Sequential residue replacements in a nanobody modelled against an Mrr-like N-terminal domain

The target was the Mrr-like N-terminal domain of a bacterial restriction system protein, and the binder was a nanobody of 126 residues. Both chains are numbered sequentially from their first residue, so binder numbers do not follow an antibody scheme. Every structure and every binding outcome described here was computed, and no binding was measured.

Target sequence: MAMPDFQAVMLPLLTLVSDGKEYRFRDVVETLAQHFELSEEERLELLPSGKAPEFANRVGWATTHLSKARLIERPRRGYLRITERGLSLPGKDRSS

Starting nanobody sequence: QVQLVESGGGLVQAGGSLRLSCAASGRTIFLVYMGWFRQAPGKEREIVGAINQFTGKTYYADSVRGRVTISRDYAQNTVYLQMNSLKPEDTAVYYCAANTSLDRRAMTRIDAYEYWGQGTQVTVSS

This is the structural model for those sequences.
């Protein structure tokens, strides 16, 4: 099973934080790794640079995109929380 | 808030087929697992199968394995249960359900399901 790209991580990430609570970034990474059923090998895989785990980096990019869209915020270093805008996202049944 | 509406139930001969539909509306963007459950008279409600909305992975109970298929139409926000080779023991009220839990164990746990439809009757005659 291939590791999800950052785009595939975005909606699950937003769903995880959709209860409005604060989440540590590392806990978000772990929960998503479990949800996508990453193997031990995939969890240990590093970026080509060797600087960081590949999956954590993809979650970071997903976080950045969601933050730029103002759907999540960082209440303090290393923590994430859904914004009011994120909580108010309509489902598919919003058009008429 | 999420609303689920089942359709497609009815009377069918043993050996026949039936497709159930579950249309989801409201705040569906956060749904993680959608499942089908059934309850026969005098019995406990039991899982028939479920689908992970993000990965497409499916689960089927042993009692129906090989005879049912769950699929999804993302454009219509609808989940289907195709049932083949129906038997009188498949007679039950069938419920669509959904939850928002990323915990993998929530896929098959009835108490993890937060939203429920009203149910649709399936009756299989011999």
């Amino acid at each position: 099973m291939a590791m999800p790209d950052f785009q595939a991580v975005m909606l699950p990430l937003l769903t995880l934080v959709s209860d409005g609570k604060e989440y540590r970034f590392r806990d978000v990474v772990e929960t998503l790794a479990q949800h996508f059923e990453l193997s031990e090998e995939e969890r240990l895989e590093l970026l080509p640079s060797g600087k960081a785990p590949e999956f954590a980096n993809r979650v970071g990019w997903a976080t950045t995109h969601l933050s730029k869209a103002r759907l999540i915020e960082r209440p303090r270093r290393g923590y994430l929380r859904i914004t009011e805008r994120g909580l108010s996202l309509p489902g598919k049944d919003r058009s008429s | 808030q999420v609303q689920l509406v089942e359709s497609g139930g009815g009377l069918v001969q043993a050996g026949g087929s039936l497709r159930l539909s579950c249309a989801a509306s409201g705040r569906t963007i956060f749904l993680v697992y959608m499942g089908w459950f059934r309850q026969a008279p005098g019995k406990e409600r039991e899982i028939v199968g479920a689908i992970n909305q993000f990965t497409g992975k499916t689960y089927y109970a042993d009692s129906v394995r090989g005879r049912v298929t769950i699929s999804r139409d993302y454009a219509q926000n609808t989940v289907y249960l195709q049932m083949n080779s129906l038997k009188p023991e498949d007679t039950a009220v069938y419920y669509c359900a959904a939850n928002t839990s990323l915990d993998r164990r929530a896929m098959t746990r009835i108490d993890a399901y937060e939203y429920w439809g009203q149910g649709t009757q399936v009756t299989v005659s011999s």

In its modelled pose, the starting design used all three of its variable loops, mostly against helical parts of the target. In CDR1, I29 packed on the target's L11, F30 lay against L14, T15 and S18, Y33 met H35, and the side chain of R27 hydrogen-bonded to the backbone of L87. In CDR2, F54 packed on L11 and P12, T55 on F36, N52 hydrogen-bonded to H35, and K57 formed a salt bridge with E37. In CDR3, L102 packed on L16 and H35 and made a backbone hydrogen bond to H35, while R104 packed on Q34 and E37 and hydrogen-bonded through its side chain to the backbone of Q34. The site thus combined a greasy patch (L11, P12, L14, L16) with a polar edge (Q34, H35, E37). Each variant below was built on the incumbent, the best design up to that point.

With G26T in place, the target was predicted to be engaged far worse than by the incumbent, which was retained. G26 sits in CDR1 and made only marginal contact with the target's G91, K92 and D93. The variant gave no reliable placement for T26, so its new contacts are unknown. Threonine is bulkier than glycine, and the added size may have been poorly tolerated here.

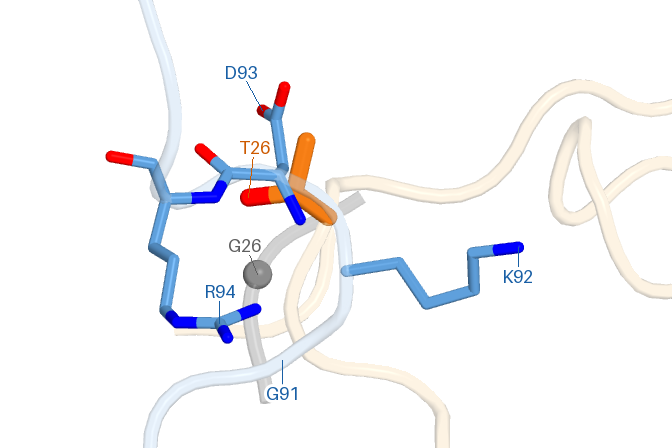
Close-up of G26T, with the variant laid onto the earlier design's pose; the old side chain is gray, the new one orange, and the target's G91, K92, D93 and R94 are blue. The close-ups each come from a single predicted structure, whose polar contacts are dashed; only those that persist from model to model count as bonds in the text.

The complex between the target and the R27E + Y33F + F54W + R104K variant was predicted to bind far less tightly than the incumbent, which was kept. The replaced side chains had contacted the backbone of L87 (R27), H35 (Y33), L11 and P12 (F54), and Q34 and E37 (R104). None of the four new residues was placed reliably. R27E reverses a charge, which may have contributed, but the replacements came together and their effects cannot be separated.

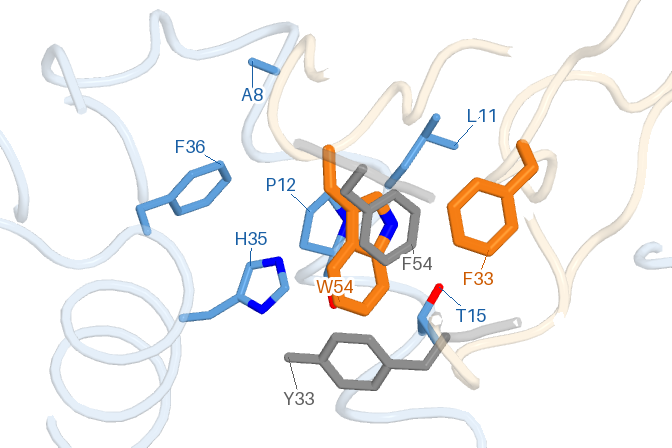
Close-up of F54W and Y33F, with the target's A8, L11, P12, T15, H35 and F36.

Affinity after I29L + F30L + Y33G + R104K was predicted to stand far below that of the incumbent, which again stayed in place. I29 had packed on the target's L11, F30 on L14, T15 and S18, Y33 on H35, and R104 on Q34 and E37. The model offered no dependable position for any of the new residues. Two aromatic rings were removed at once, a plausible loss at this surface, although no single replacement can be blamed.

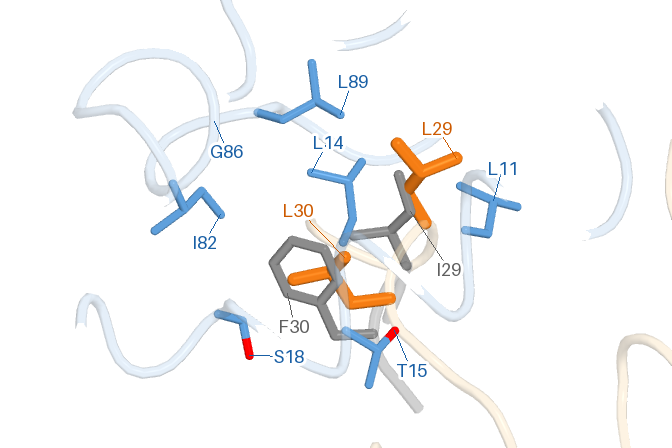
Close-up of F30L and I29L, with the target's L11, L14, T15, S18, I82, G86 and L89.

For the R104P variant, binding to the target probably improved, and this variant became the incumbent. In CDR3, R104 had packed on the target's Q34 and E37 and hydrogen-bonded to the backbone of Q34. P104 gave up that hydrogen bond but packed on Q34, H35 and E37. The contacts show an exchange rather than an obvious gain; the smaller, uncharged side chain may simply have suited this edge better.

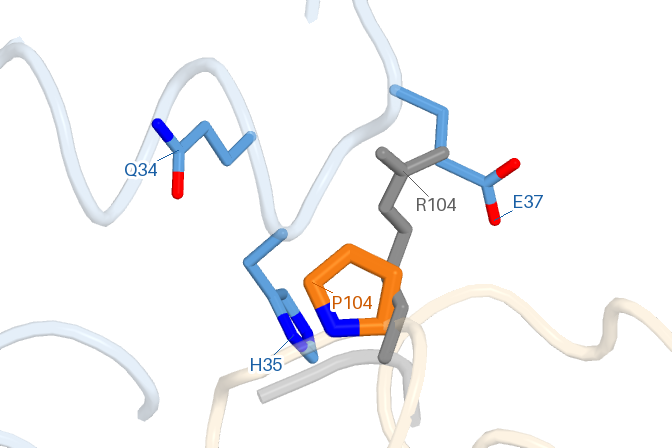
Close-up of R104P, with the target's Q34, H35 and E37.

With F54H in place, the target was predicted to be engaged better than by the incumbent, and the variant was carried forward with P104. F54, in CDR2, had packed on the target's L11 and P12. H54 kept the contact with P12, lost the one with L11, and gained a hydrogen bond to H35. A side chain both aromatic and polar probably suits a spot where greasy and polar target residues meet.

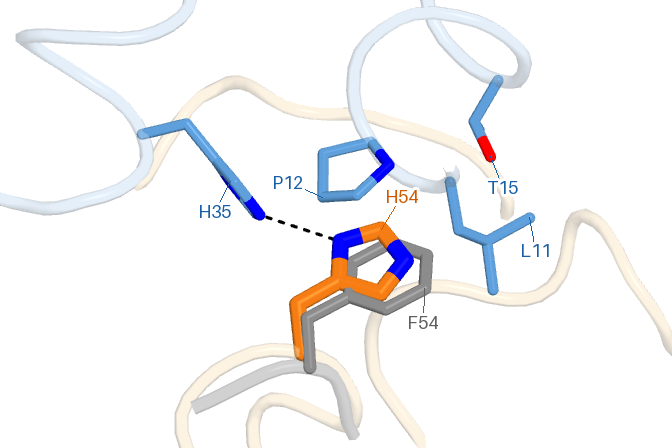
Close-up of F54H, with the target's L11, P12, T15 and H35.

The complex between the target and the L102V variant was predicted to bind less tightly than the incumbent, which was retained. L102, in CDR3, packed on the target's P12, T15, L16 and H35. V102 lost P12 but kept the other three, as well as the backbone hydrogen bond to H35; elsewhere, H54 came to pack on H35. The shorter side chain probably filled the greasy patch less completely.

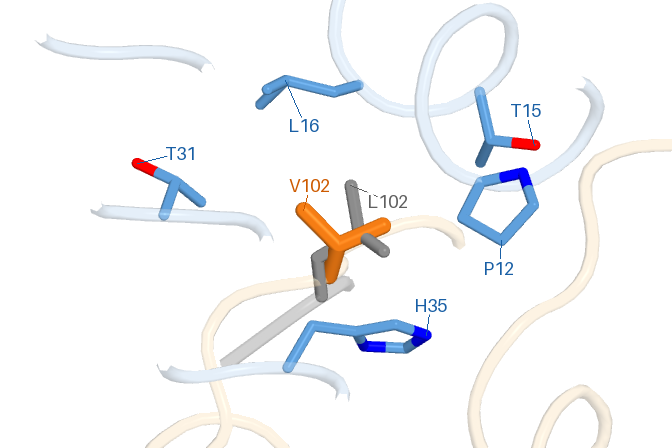
Close-up of L102V, with the target's P12, T15, L16, T31 and H35.

Affinity after I29L + N52S + H54F + P104R was predicted to stand far below that of the incumbent, which did not change. Here the new contacts could be read. L29 kept L11 but exchanged L89 for G91; S52 still only grazed H35; F54 packed on L11, P12 and H35 without the hydrogen bond of H54; and R104 exchanged Q34 for H35 and E37, with a salt bridge to E37. F30 also gained L11. The contact pattern therefore does not account for so large a drop, though the lost hydrogen bond may be part of it.

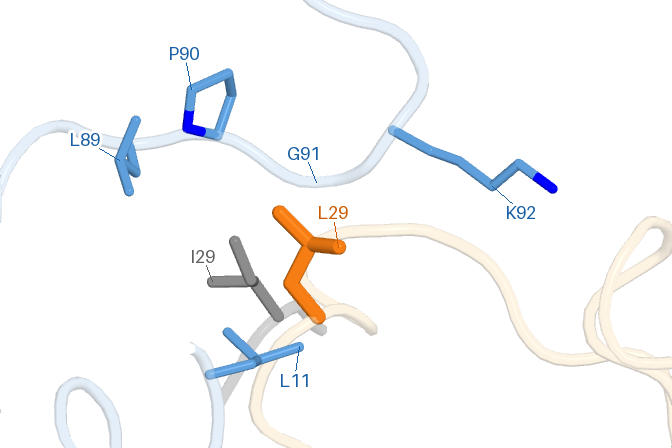
Close-up of I29L, with the target's L11, L89, P90, G91 and K92.

For the F30N + N52V + L102Y + P104H variant, binding to the target probably deteriorated greatly, and the incumbent stood. F30 had covered the target's L14, T15 and S18, L102 had packed on P12, T15, L16 and H35, P104 had touched Q34, and N52 had only skimmed H35. The new residues had no trustworthy placement. F30N puts a polar side chain where an aromatic one had packed, a likely but unisolated source of harm.

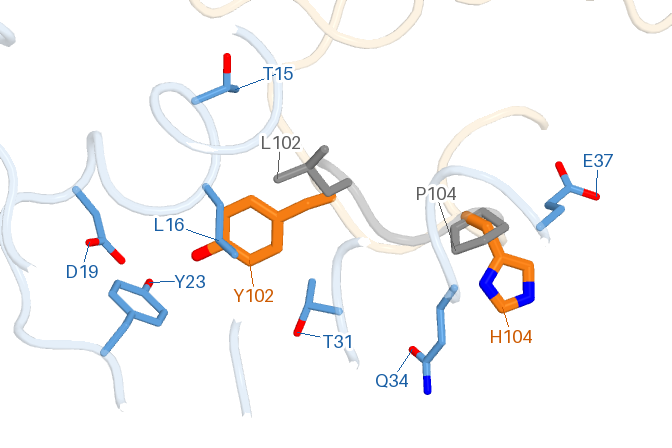
Close-up of L102Y and P104H, with the variant laid onto the earlier design's pose and the target's T15, L16, D19, Y23, T31, Q34 and E37.

With R27K + T28K + F30L + L102V in place, the target was predicted to be engaged far worse than by the incumbent, which was kept. R27 had hydrogen-bonded to the backbone of the target's L87, T28 had lightly met G91 and K92, and F30 and L102 had covered the greasy patch. None of the new side chains was confidently positioned. T28K brings a positive charge near the target's K92, which may have been unfavorable, but the four effects remain entangled.

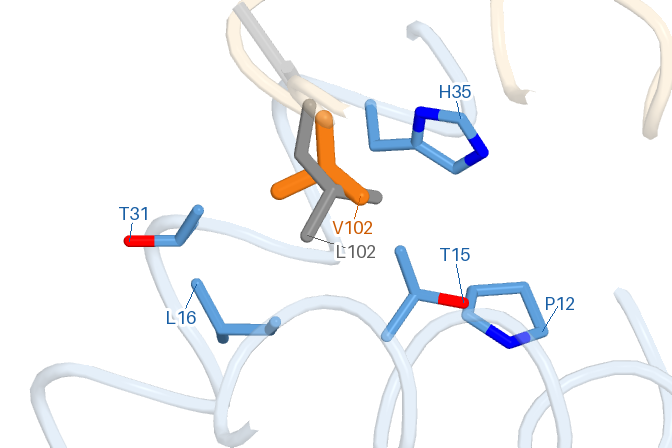
Close-up of L102V, with the target's P12, T15, L16, T31 and H35.

The complex between the target and the Q53L variant was predicted to bind about as tightly as the incumbent, which was retained. Neither Q53 nor L53, in CDR2, held a steady contact with the target, which fits the absence of a clear effect.

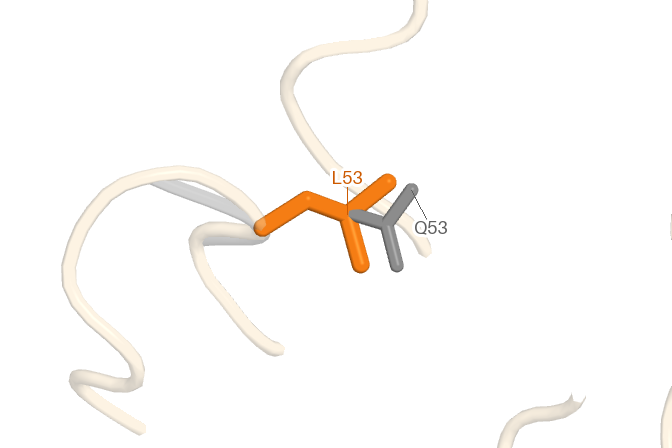
Close-up of Q53L, where no target residue is close enough to be drawn.

Affinity after Y33H + Q53L + K57R + T100R was predicted to stand above that of the incumbent, and all four replacements were carried forward. Y33 had touched the target's H35 only lightly, and H33 had no steady contact; L53 had none either. R57 kept both the packing and the salt bridge of K57 with E37, and R100, like T100, only brushed T15. The visible gain lay at the unchanged H54, which now also packed on T15 and H35. Which replacement was responsible cannot be told from this variant.

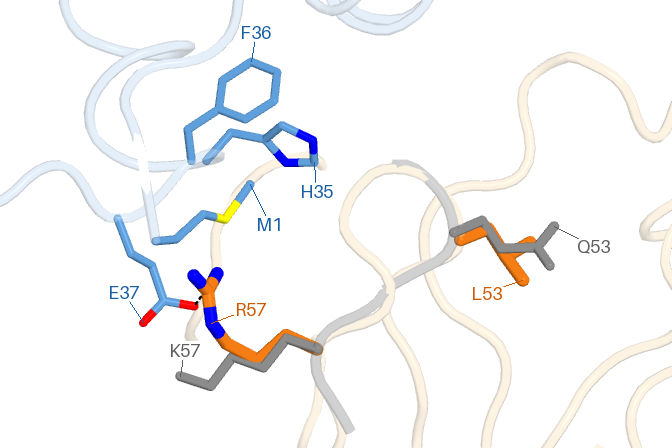
Close-up of K57R and Q53L, with the target's M1, H35, F36 and E37.

For the R27Q + N52T + T55Q + R100Y variant, binding to the target probably deteriorated greatly, so the incumbent remained. Q27 kept the hydrogen bond to the backbone of L87 and added packing on K92. T52 lost its slight touch on H35, Q55 exchanged packing on M1 and F36 for weak contact with H35 and F36, and Y100 grazed T15 and S18. F30 and V32 gained contacts, but H54 lost T15 and all its interactions with H35. That loss probably mattered, whichever replacement caused it.

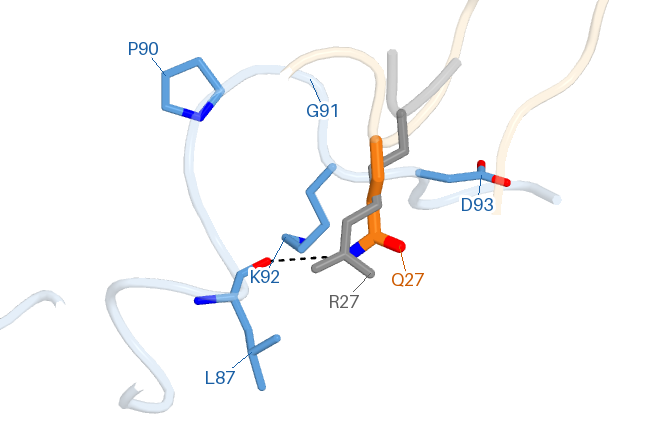
Close-up of R27Q, with the target's L87, P90, G91, K92 and D93.

With N52S in place, the target was predicted to be engaged worse than by the incumbent, which was kept. N52, in CDR2, made only slight contact with the target's H35, and S52 made no steady one; L102 also lost its packing on T15. The smaller side chain perhaps gave less support beside H35.

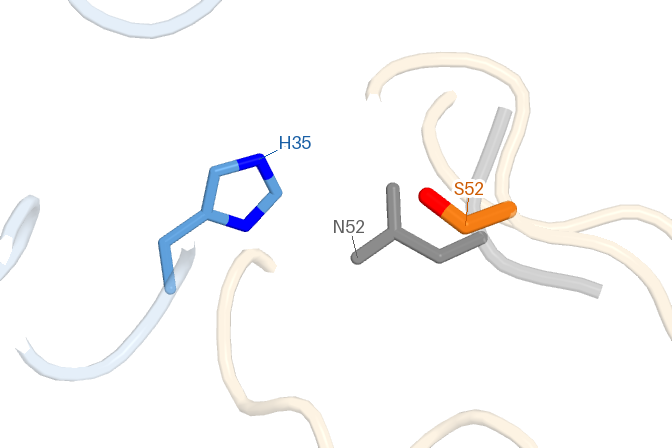
Close-up of N52S, with the target's H35.

The complex between the target and the H54A variant was predicted to bind far less tightly than the incumbent, which was retained. H54 had packed on the target's L11, P12, T15 and H35 and hydrogen-bonded to H35. A54 was not placed reliably, but alanine has neither the ring nor the polar group needed to replace those interactions.

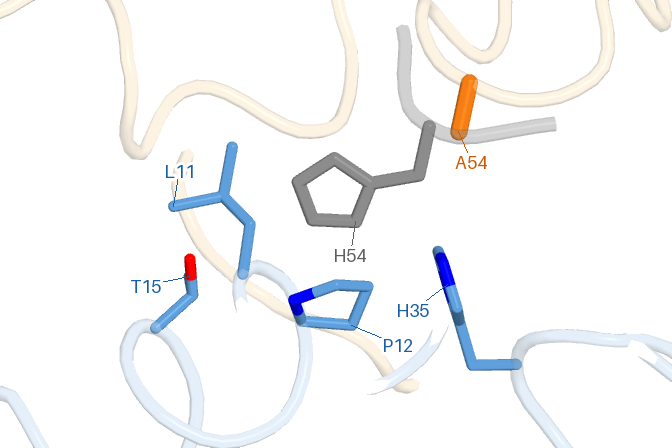
Close-up of H54A, with the target's L11, P12, T15 and H35.

Affinity after F30I + V32K + N52W + L102V was predicted to stand far below that of the incumbent, which was not replaced. F30 and L102 had covered the greasy patch, while V32 and N52 had made only slight contacts, V32 with T15 and H35 and N52 with H35. No new residue had a credible position. V32K places a charge close to nonpolar surface, one possible contributor among four.

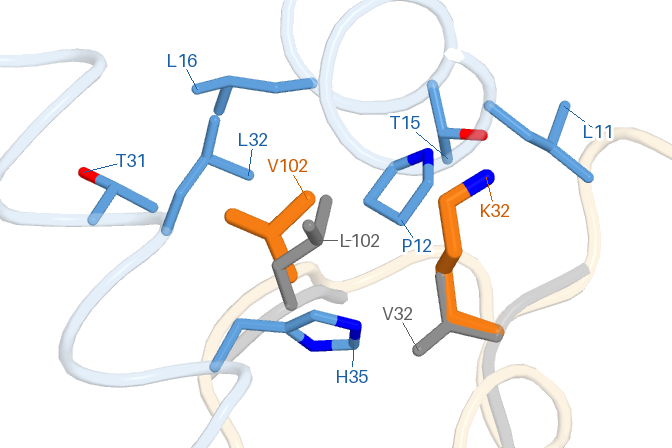
Close-up of L102V and V32K, with the variant laid onto the earlier design's pose and the target's L11, P12, T15, L16, T31, L32 and H35.

For the R57K variant, binding to the target probably persisted unchanged, and the incumbent was kept. K57 retained both the packing on the target's E37 and the salt bridge with it. Either positive side chain apparently serves here.

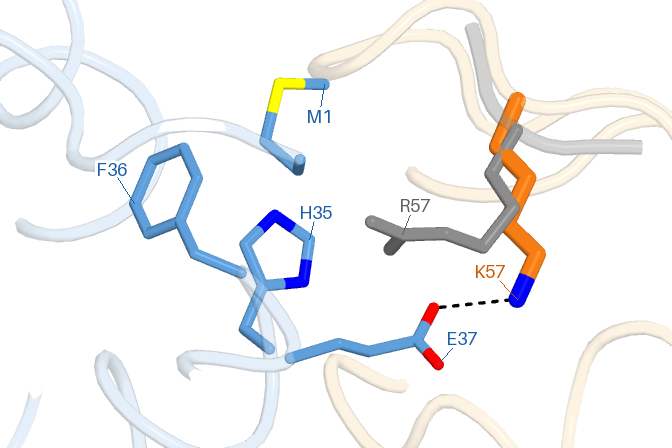
Close-up of R57K, with the target's M1, H35, F36 and E37.

The best design overall was therefore the one carrying Y33H, Q53L, F54H, K57R, T100R and R104P, predicted to bind far better than the starting nanobody.

Final nanobody sequence: QVQLVESGGGLVQAGGSLRLSCAASGRTIFLVHMGWFRQAPGKEREIVGAINLHTGRTYYADSVRGRVTISRDYAQNTVYLQMNSLKPEDTAVYYCAANRSLDPRAMTRIDAYEYWGQGTQVTVSS

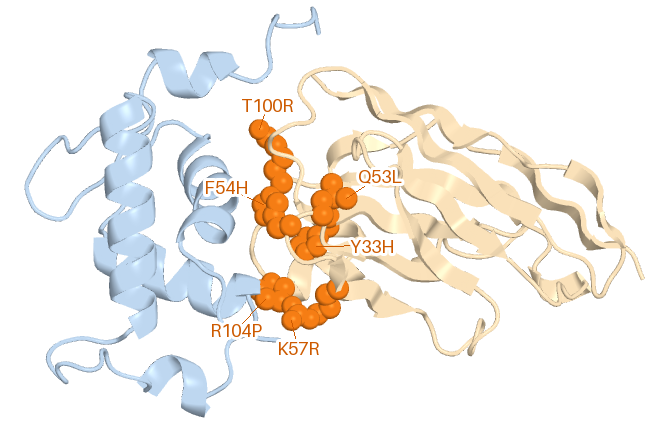
The whole final complex, with the target pale blue, the binder pale orange, and the side chains that differ from the start shown as orange spheres.

Taken together, the predictions favor a binder that covers the target's greasy patch and also satisfies its polar edge. Position 54 carries the clearest lesson: histidine, reaching L11, P12, T15 and H35, was favored over phenylalanine, and alanine was strongly disfavored. Position 102 wants leucine, since valine alone was predicted to be weaker. Position 57 wants a positive charge opposite E37, with lysine and arginine about equal. At position 104, proline was favored over arginine, even though arginine can reach E37. Asparagine at 52 is worth keeping despite its slight contact, because serine alone was disfavored, and glycine at 26 should not be enlarged to threonine. I29, F30 and R27 appear to support the interface through L11, through L14, T15 and S18, and through the backbone of L87, but they were changed only in groups, so the case for keeping them is suggestive. Position 53 seems tolerant, and the separate contributions of H33 and R100 remain unresolved.